The target was a nucleotidyltransferase from Opitutae, possibly a single domain of it.

Target sequence: MLPPLTEQQIESACREFSVRQLYAFGSIATGKATPQSDVDLLVEFERDGFEGAFEQFMGFKERMEIILNRPVDLVTAKRFRNPYFQQAVEEEKKLIYAA

Starting minibinder sequence: QEDPDEIVDQFFEVFINFVEDEDEDLDITEYEYIYDIFANEFIEREEKKKMSPKERKQLRRLLQLMKPEFFERILRRRQ

Every structure and effect on binding described here was computed, so each is a model's plausible guess and not a measurement.

The first variant put glutamine in place of the binder's Glu20 and tryptophan in place of Glu41. Glu20 had only grazed the target's Arg81, whereas Glu41 lay against target Gly52 and Phe54 and hydrogen-bonded to the backbone of Gly52, Phe54 and Glu55. By the model, this variant was far less likely to bind, and it had no reliable placement on the target. Tryptophan cannot accept hydrogen bonds as a carboxylate does, a plausible cause, although the two changes were not separated.

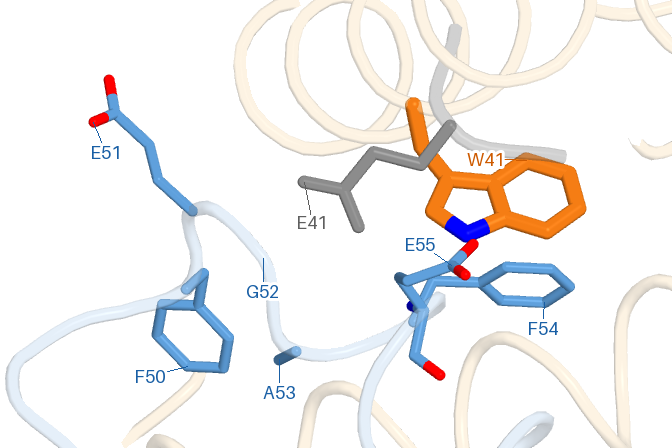
Tryptophan in place of Glu41, overlaid on the earlier pose near target Phe50 to Glu55, with the old side chain gray, the new one orange and target residues blue. In every panel, a dashed line is a polar contact in that particular model; only those that persist from model to model count as bonds in the text.

Next came tryptophan in place of Ile34, which had rested on the target's Phe50 from the binder's second helix. The predicted chance of binding fell sharply. No convincing complex emerged, perhaps because the large indole did not fit the space beside Phe50.

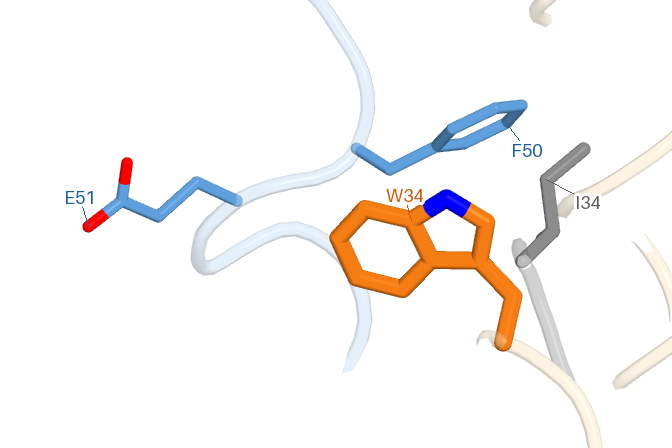
Tryptophan in place of Ile34, with target Phe50 and Glu51.

In the first helix, leucine in place of Asn17 was paired with glutamate in place of Asp21. Asn17 had touched target Val75 and hydrogen-bonded to Thr76, while Asp21 met Ala77 and hydrogen-bonded to the Lys78 backbone. The model judged the pair much less likely to bind and could not settle on a pose. Leucine's branched shape or glutamate's extra length may have fitted poorly along this stretch.

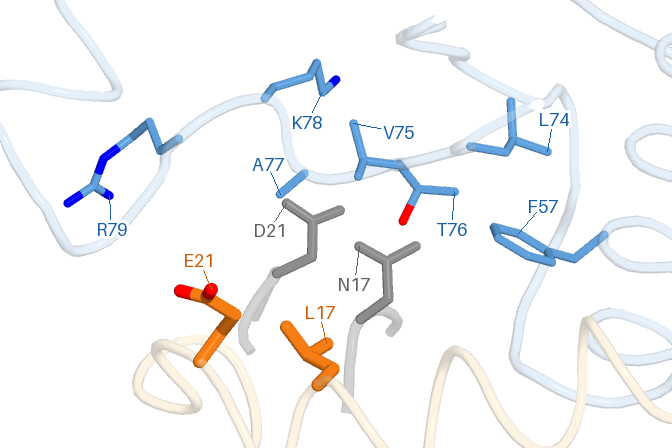
Leucine in place of Asn17 and glutamate in place of Asp21, overlaid on the earlier pose near target Phe57 and Leu74 to Arg79.

Leucine in place of Phe18 removed a ring that had lain among the target's Arg47, Phe50, Ala53, Phe57 and Thr76. Binding was about as likely as before, by the model, and the change was not kept. The leucine packed against Ala53, Phe54 and Phe57 and made a backbone hydrogen bond to Arg47, suggesting that a smaller hydrophobic side chain could serve here.

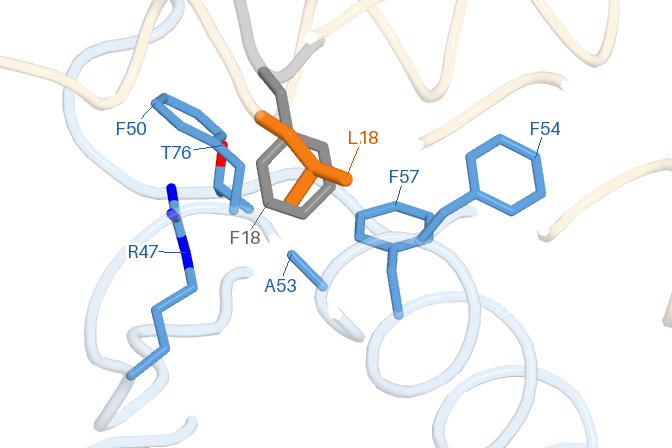
Leucine in place of Phe18, with target Arg47, Phe50, Ala53, Phe54 and Phe57.

Another variant had phenylalanine in place of Ile37, a residue touching target Phe50 and Glu51. It came out far less likely to bind, with no dependable modelled pose. As at position 34, an aromatic ring may have been too bulky against this target loop.

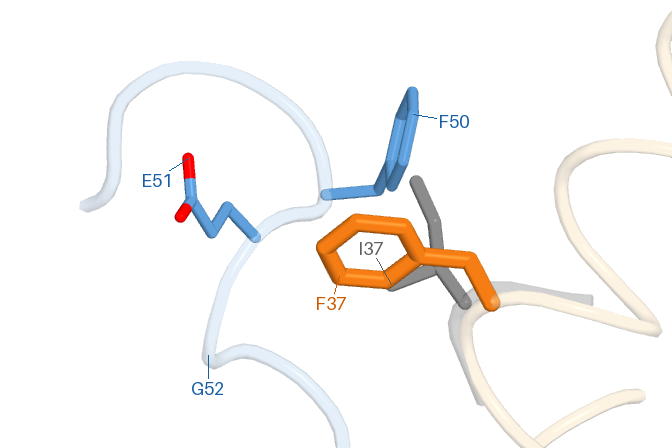
Phenylalanine in place of Ile37, with target Phe50, Glu51 and Gly52.

Histidine in place of Phe38 altered the ring that sat against the target's Phe50, Ala53 and Phe54. The model gave this variant a much lower chance of binding and could not place it with confidence. Histidine is smaller and more polar, and presumably made a poor partner for such a greasy patch.

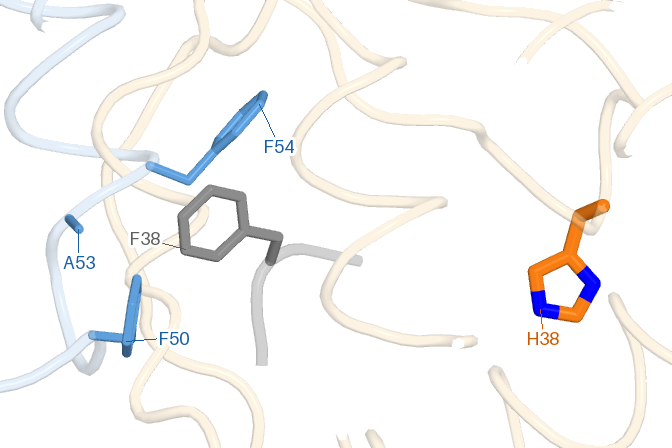
Histidine in place of Phe38, overlaid on the earlier pose near target Phe50, Ala53 and Phe54.

Farther along that helix, leucine in place of Phe42 came with methionine in place of Arg45. Both old residues had touched target Phe54, and Arg45 also lay against Glu55 and Met58, forming salt bridges with Glu55 and Glu62. This variant was more likely to bind, by the model, and replaced the starting sequence as the working design. Leu42 still met Phe54, and Met45 kept the packing against Phe54, Glu55 and Met58. The arginine's salt bridges were gone, but the binder's Lys48 now paired with target Glu55. Flexible nonpolar side chains may have fitted better around Phe54, though neither change could be credited alone.

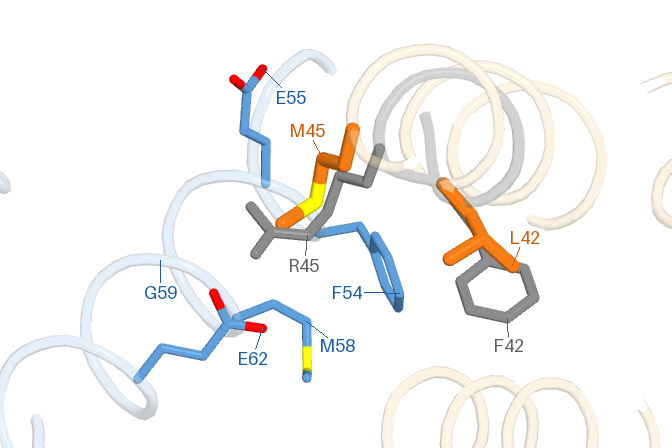
Leucine in place of Phe42 and methionine in place of Arg45, with target Phe54, Glu55, Met58 and Glu62.

Leucine in place of Val19 changed a first-helix residue with no lasting contact with the target. Binding became far less likely in the prediction, and the pose was uncertain. Interface contacts did not explain this, though the binder's own packing might have been disturbed.

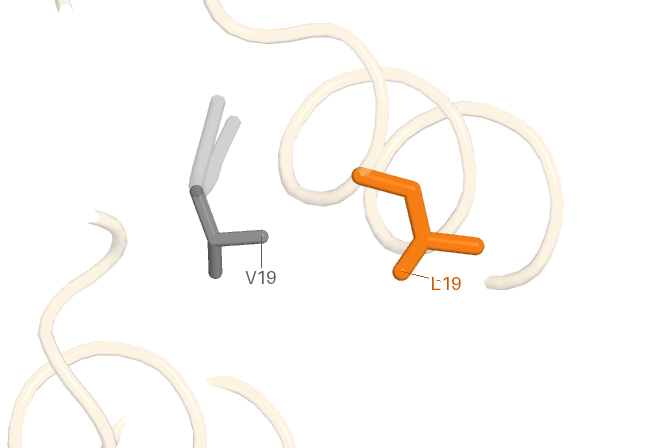
Leucine in place of Val19, overlaid on the earlier pose, with no target residue near enough to draw.

Then came methionine in place of Asn17, whose contact in the working design was a hydrogen bond to target Thr76. The model rated this variant more likely to bind, and it became the working design, keeping Leu42 and Met45. Met17 packed against the target's Phe57, Val75 and Thr76, while elsewhere the binder's Asp25 lost its salt bridge to target Arg81. The added nonpolar contact apparently outweighed the lost polar ones. The earlier result with leucine might therefore have reflected its branching or the accompanying Glu21.

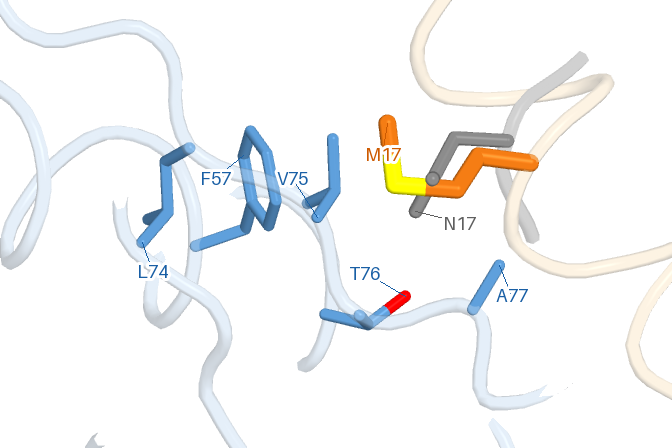
Methionine in place of Asn17, with target Phe57, Leu74, Val75, Thr76 and Ala77.

Histidine in place of Phe38 returned, now with lysine in place of Glu41. Phe38 had been packing against target Phe50, Ala53 and Phe54, and Glu41 hydrogen-bonding to the backbone of Gly52, Phe54 and Glu55. Together they left the binder much less likely to bind, by the model, and without a credible pose. His38 had been enough to do this earlier, so the cost of lysine was unknown, although it cannot accept those hydrogen bonds.

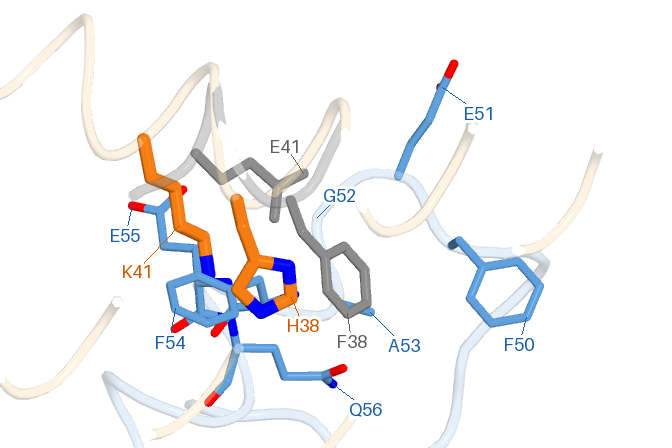
Histidine in place of Phe38 and lysine in place of Glu41, overlaid on the earlier pose near target Phe50 to Gln56.

The loop after the binder's first helix received histidine in place of Glu22 and glycine in place of Asp23. Glu22 had leaned on target Phe50, while Asp23 had no stable contact by this stage. The predicted likelihood of binding dropped steeply, and no trustworthy pose was found. Histidine may have disrupted the Phe50 contact, and glycine may have loosened the loop.

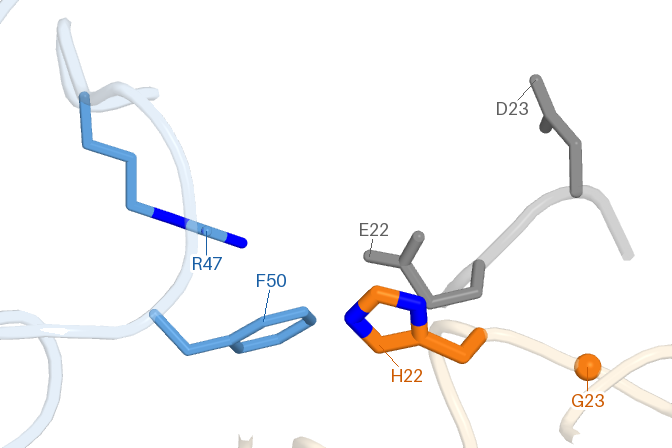
Histidine in place of Glu22 and glycine in place of Asp23, overlaid on the earlier pose near target Arg47 and Phe50.

Valine in place of Ile34, beside target Phe50, was combined with isoleucine in place of Arg56, a third-helix residue with no regular target contact. By the model, binding was far less likely, and the binder's position was unresolved. Either the shortened side chain at Phe50 or an effect of Ile56 on the binder's fold could have been responsible.

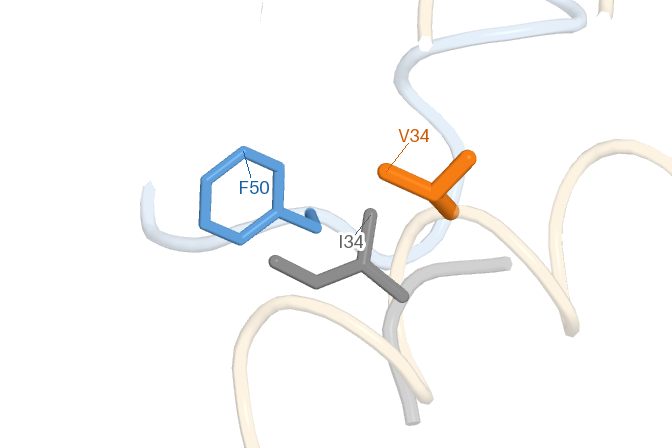
Valine in place of Ile34, overlaid on the earlier pose near target Phe50.

Leucine in place of Phe18 was tried again, with arginine in place of Leu42. Phe18 had been touching the target's Arg47, Phe50, Ala53 and Phe57, and Leu42 its Phe54. The model found this combination much less likely to bind and offered no firm pose. Because Leu18 had been tolerated in the starting design, suspicion fell on the charge brought up against Phe54, though arginine was not tested alone.

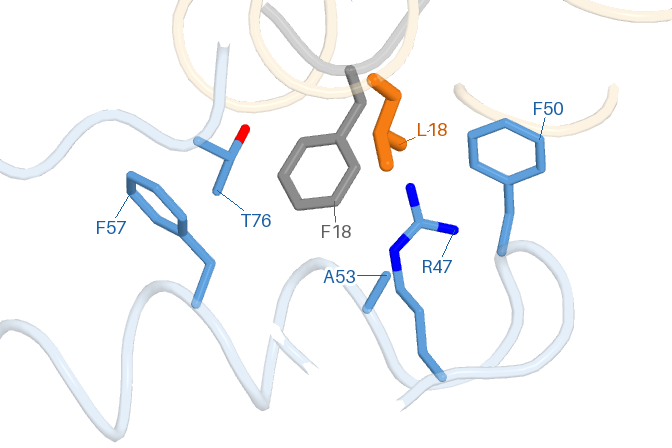
Leucine in place of Phe18, overlaid on the earlier pose near target Arg47, Phe50, Ala53 and Phe57.

A further variant joined valine in place of Ile34, the neighbor of target Phe50, with lysine in place of Met66, which made no consistent target contact. Its predicted chance of binding was essentially unchanged, and the working design stayed as it was. Val34 still reached Phe50, and Lys66 remained off the interface. Valine thus seemed acceptable, pointing to Ile56, alone or in combination, as the cause of the earlier drop.

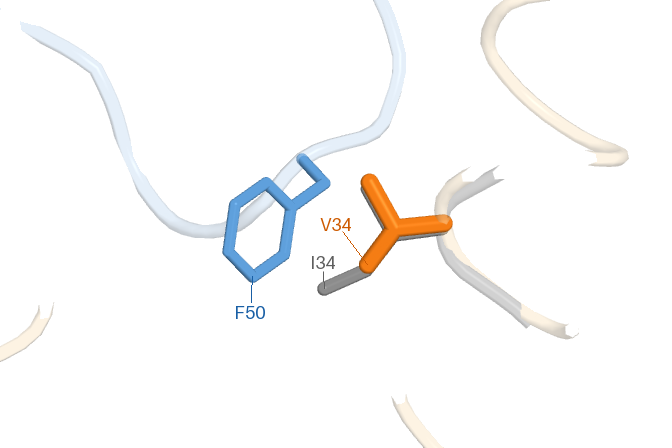
Valine in place of Ile34, with target Phe50.

Histidine in place of Glu22, the loop residue against target Phe50, was then tested alone. This variant was less likely to bind, by the model. His22 held no steady contact, and although the binder's Leu26 now met Phe50, its Phe18 lost touch with target Arg47, Ala53 and Phe57. Glu22 may have helped keep Phe18 seated. The larger drop seen earlier suggested that Gly23 had added harm of its own.

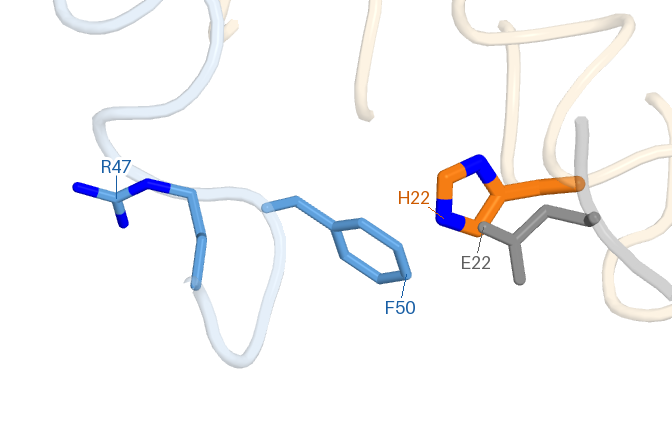
Histidine in place of Glu22, with target Arg47 and Phe50.

Leucine in place of Phe11 removed a first-helix ring that had packed against target Phe54. The model considered the result far less likely to bind. Leu11 still touched Phe54, but the pose shifted, separating the binder's Gln10 from target Met58 and its Phe18 from target Arg47. The full ring probably helped set the position of the helix.

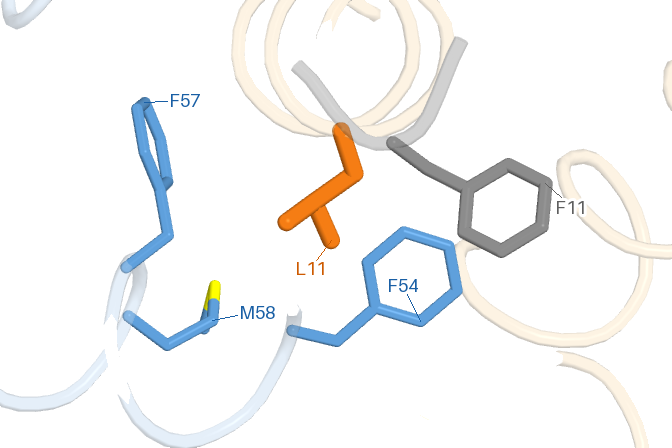
Leucine in place of Phe11, with the old binder overlaid on the new pose near target Phe54, Phe57 and Met58.

Methionine in place of the binder's Leu62 altered a third-helix position with no persistent target contact. The variant was about as likely to bind, by the model, and was not carried forward. Met62 also stayed off the interface, consistent with a mild swap between hydrophobic residues.

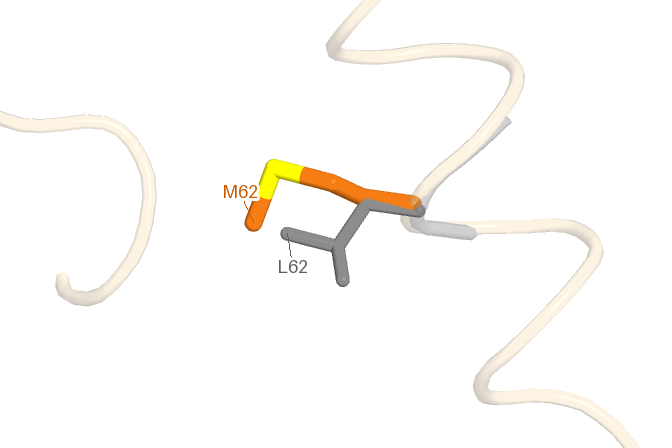
Methionine in place of Leu62, with no target residue near enough to draw.

The best design overall carried Met17, Leu42 and Met45. By the model, it was far more likely to bind than the starting design, and its interface was predicted with confidence.

Final sequence: QEDPDEIVDQFFEVFIMFVEDEDEDLDITEYEYIYDIFANELIEMEEKKKMSPKERKQLRRLLQLMKPEFFERILRRRQ

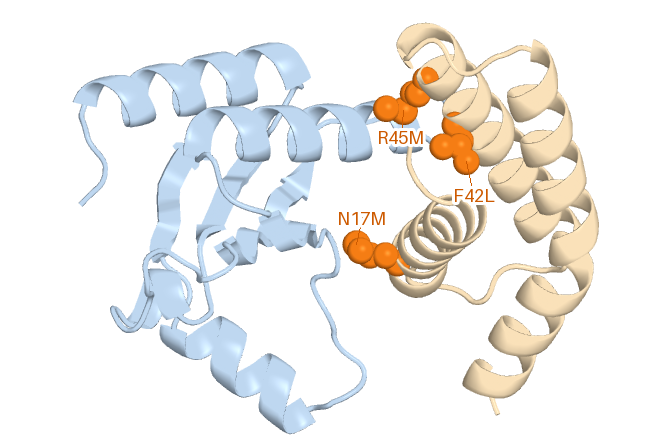
The final complex, with the target pale blue, the binder pale orange and the side chains that differ from the start as orange spheres.

The predictions favored a binder that covered the target's Phe50, Phe54 and Phe57 with closely fitted hydrophobic side chains. On the binder, that meant phenylalanine at 11 and 38, phenylalanine or leucine at 18, Val14 against target Phe54 and Phe57, and modest aliphatic residues at 34 and 37. Methionine suited position 17, reaching target Phe57, Val75 and Thr76, and Leu42 with Met45 was favored as a pair around target Phe54.

Polar groups completed the modelled interface. Binder Glu41 hydrogen-bonded to the target backbone at Gly52, Phe54 and Glu55, Asp21 to the backbone of target Lys78, and Glu22 lay against target Phe50. The binder's Lys48 and Lys49 paired with target Glu55 and Glu62. The predictions argued against large rings at 34 or 37, leucine at 11, histidine at 22 or 38 and, less certainly, a charge at 42 or the loss of Glu41. They also cautioned against treating positions outside the interface, such as Val19, as free to change.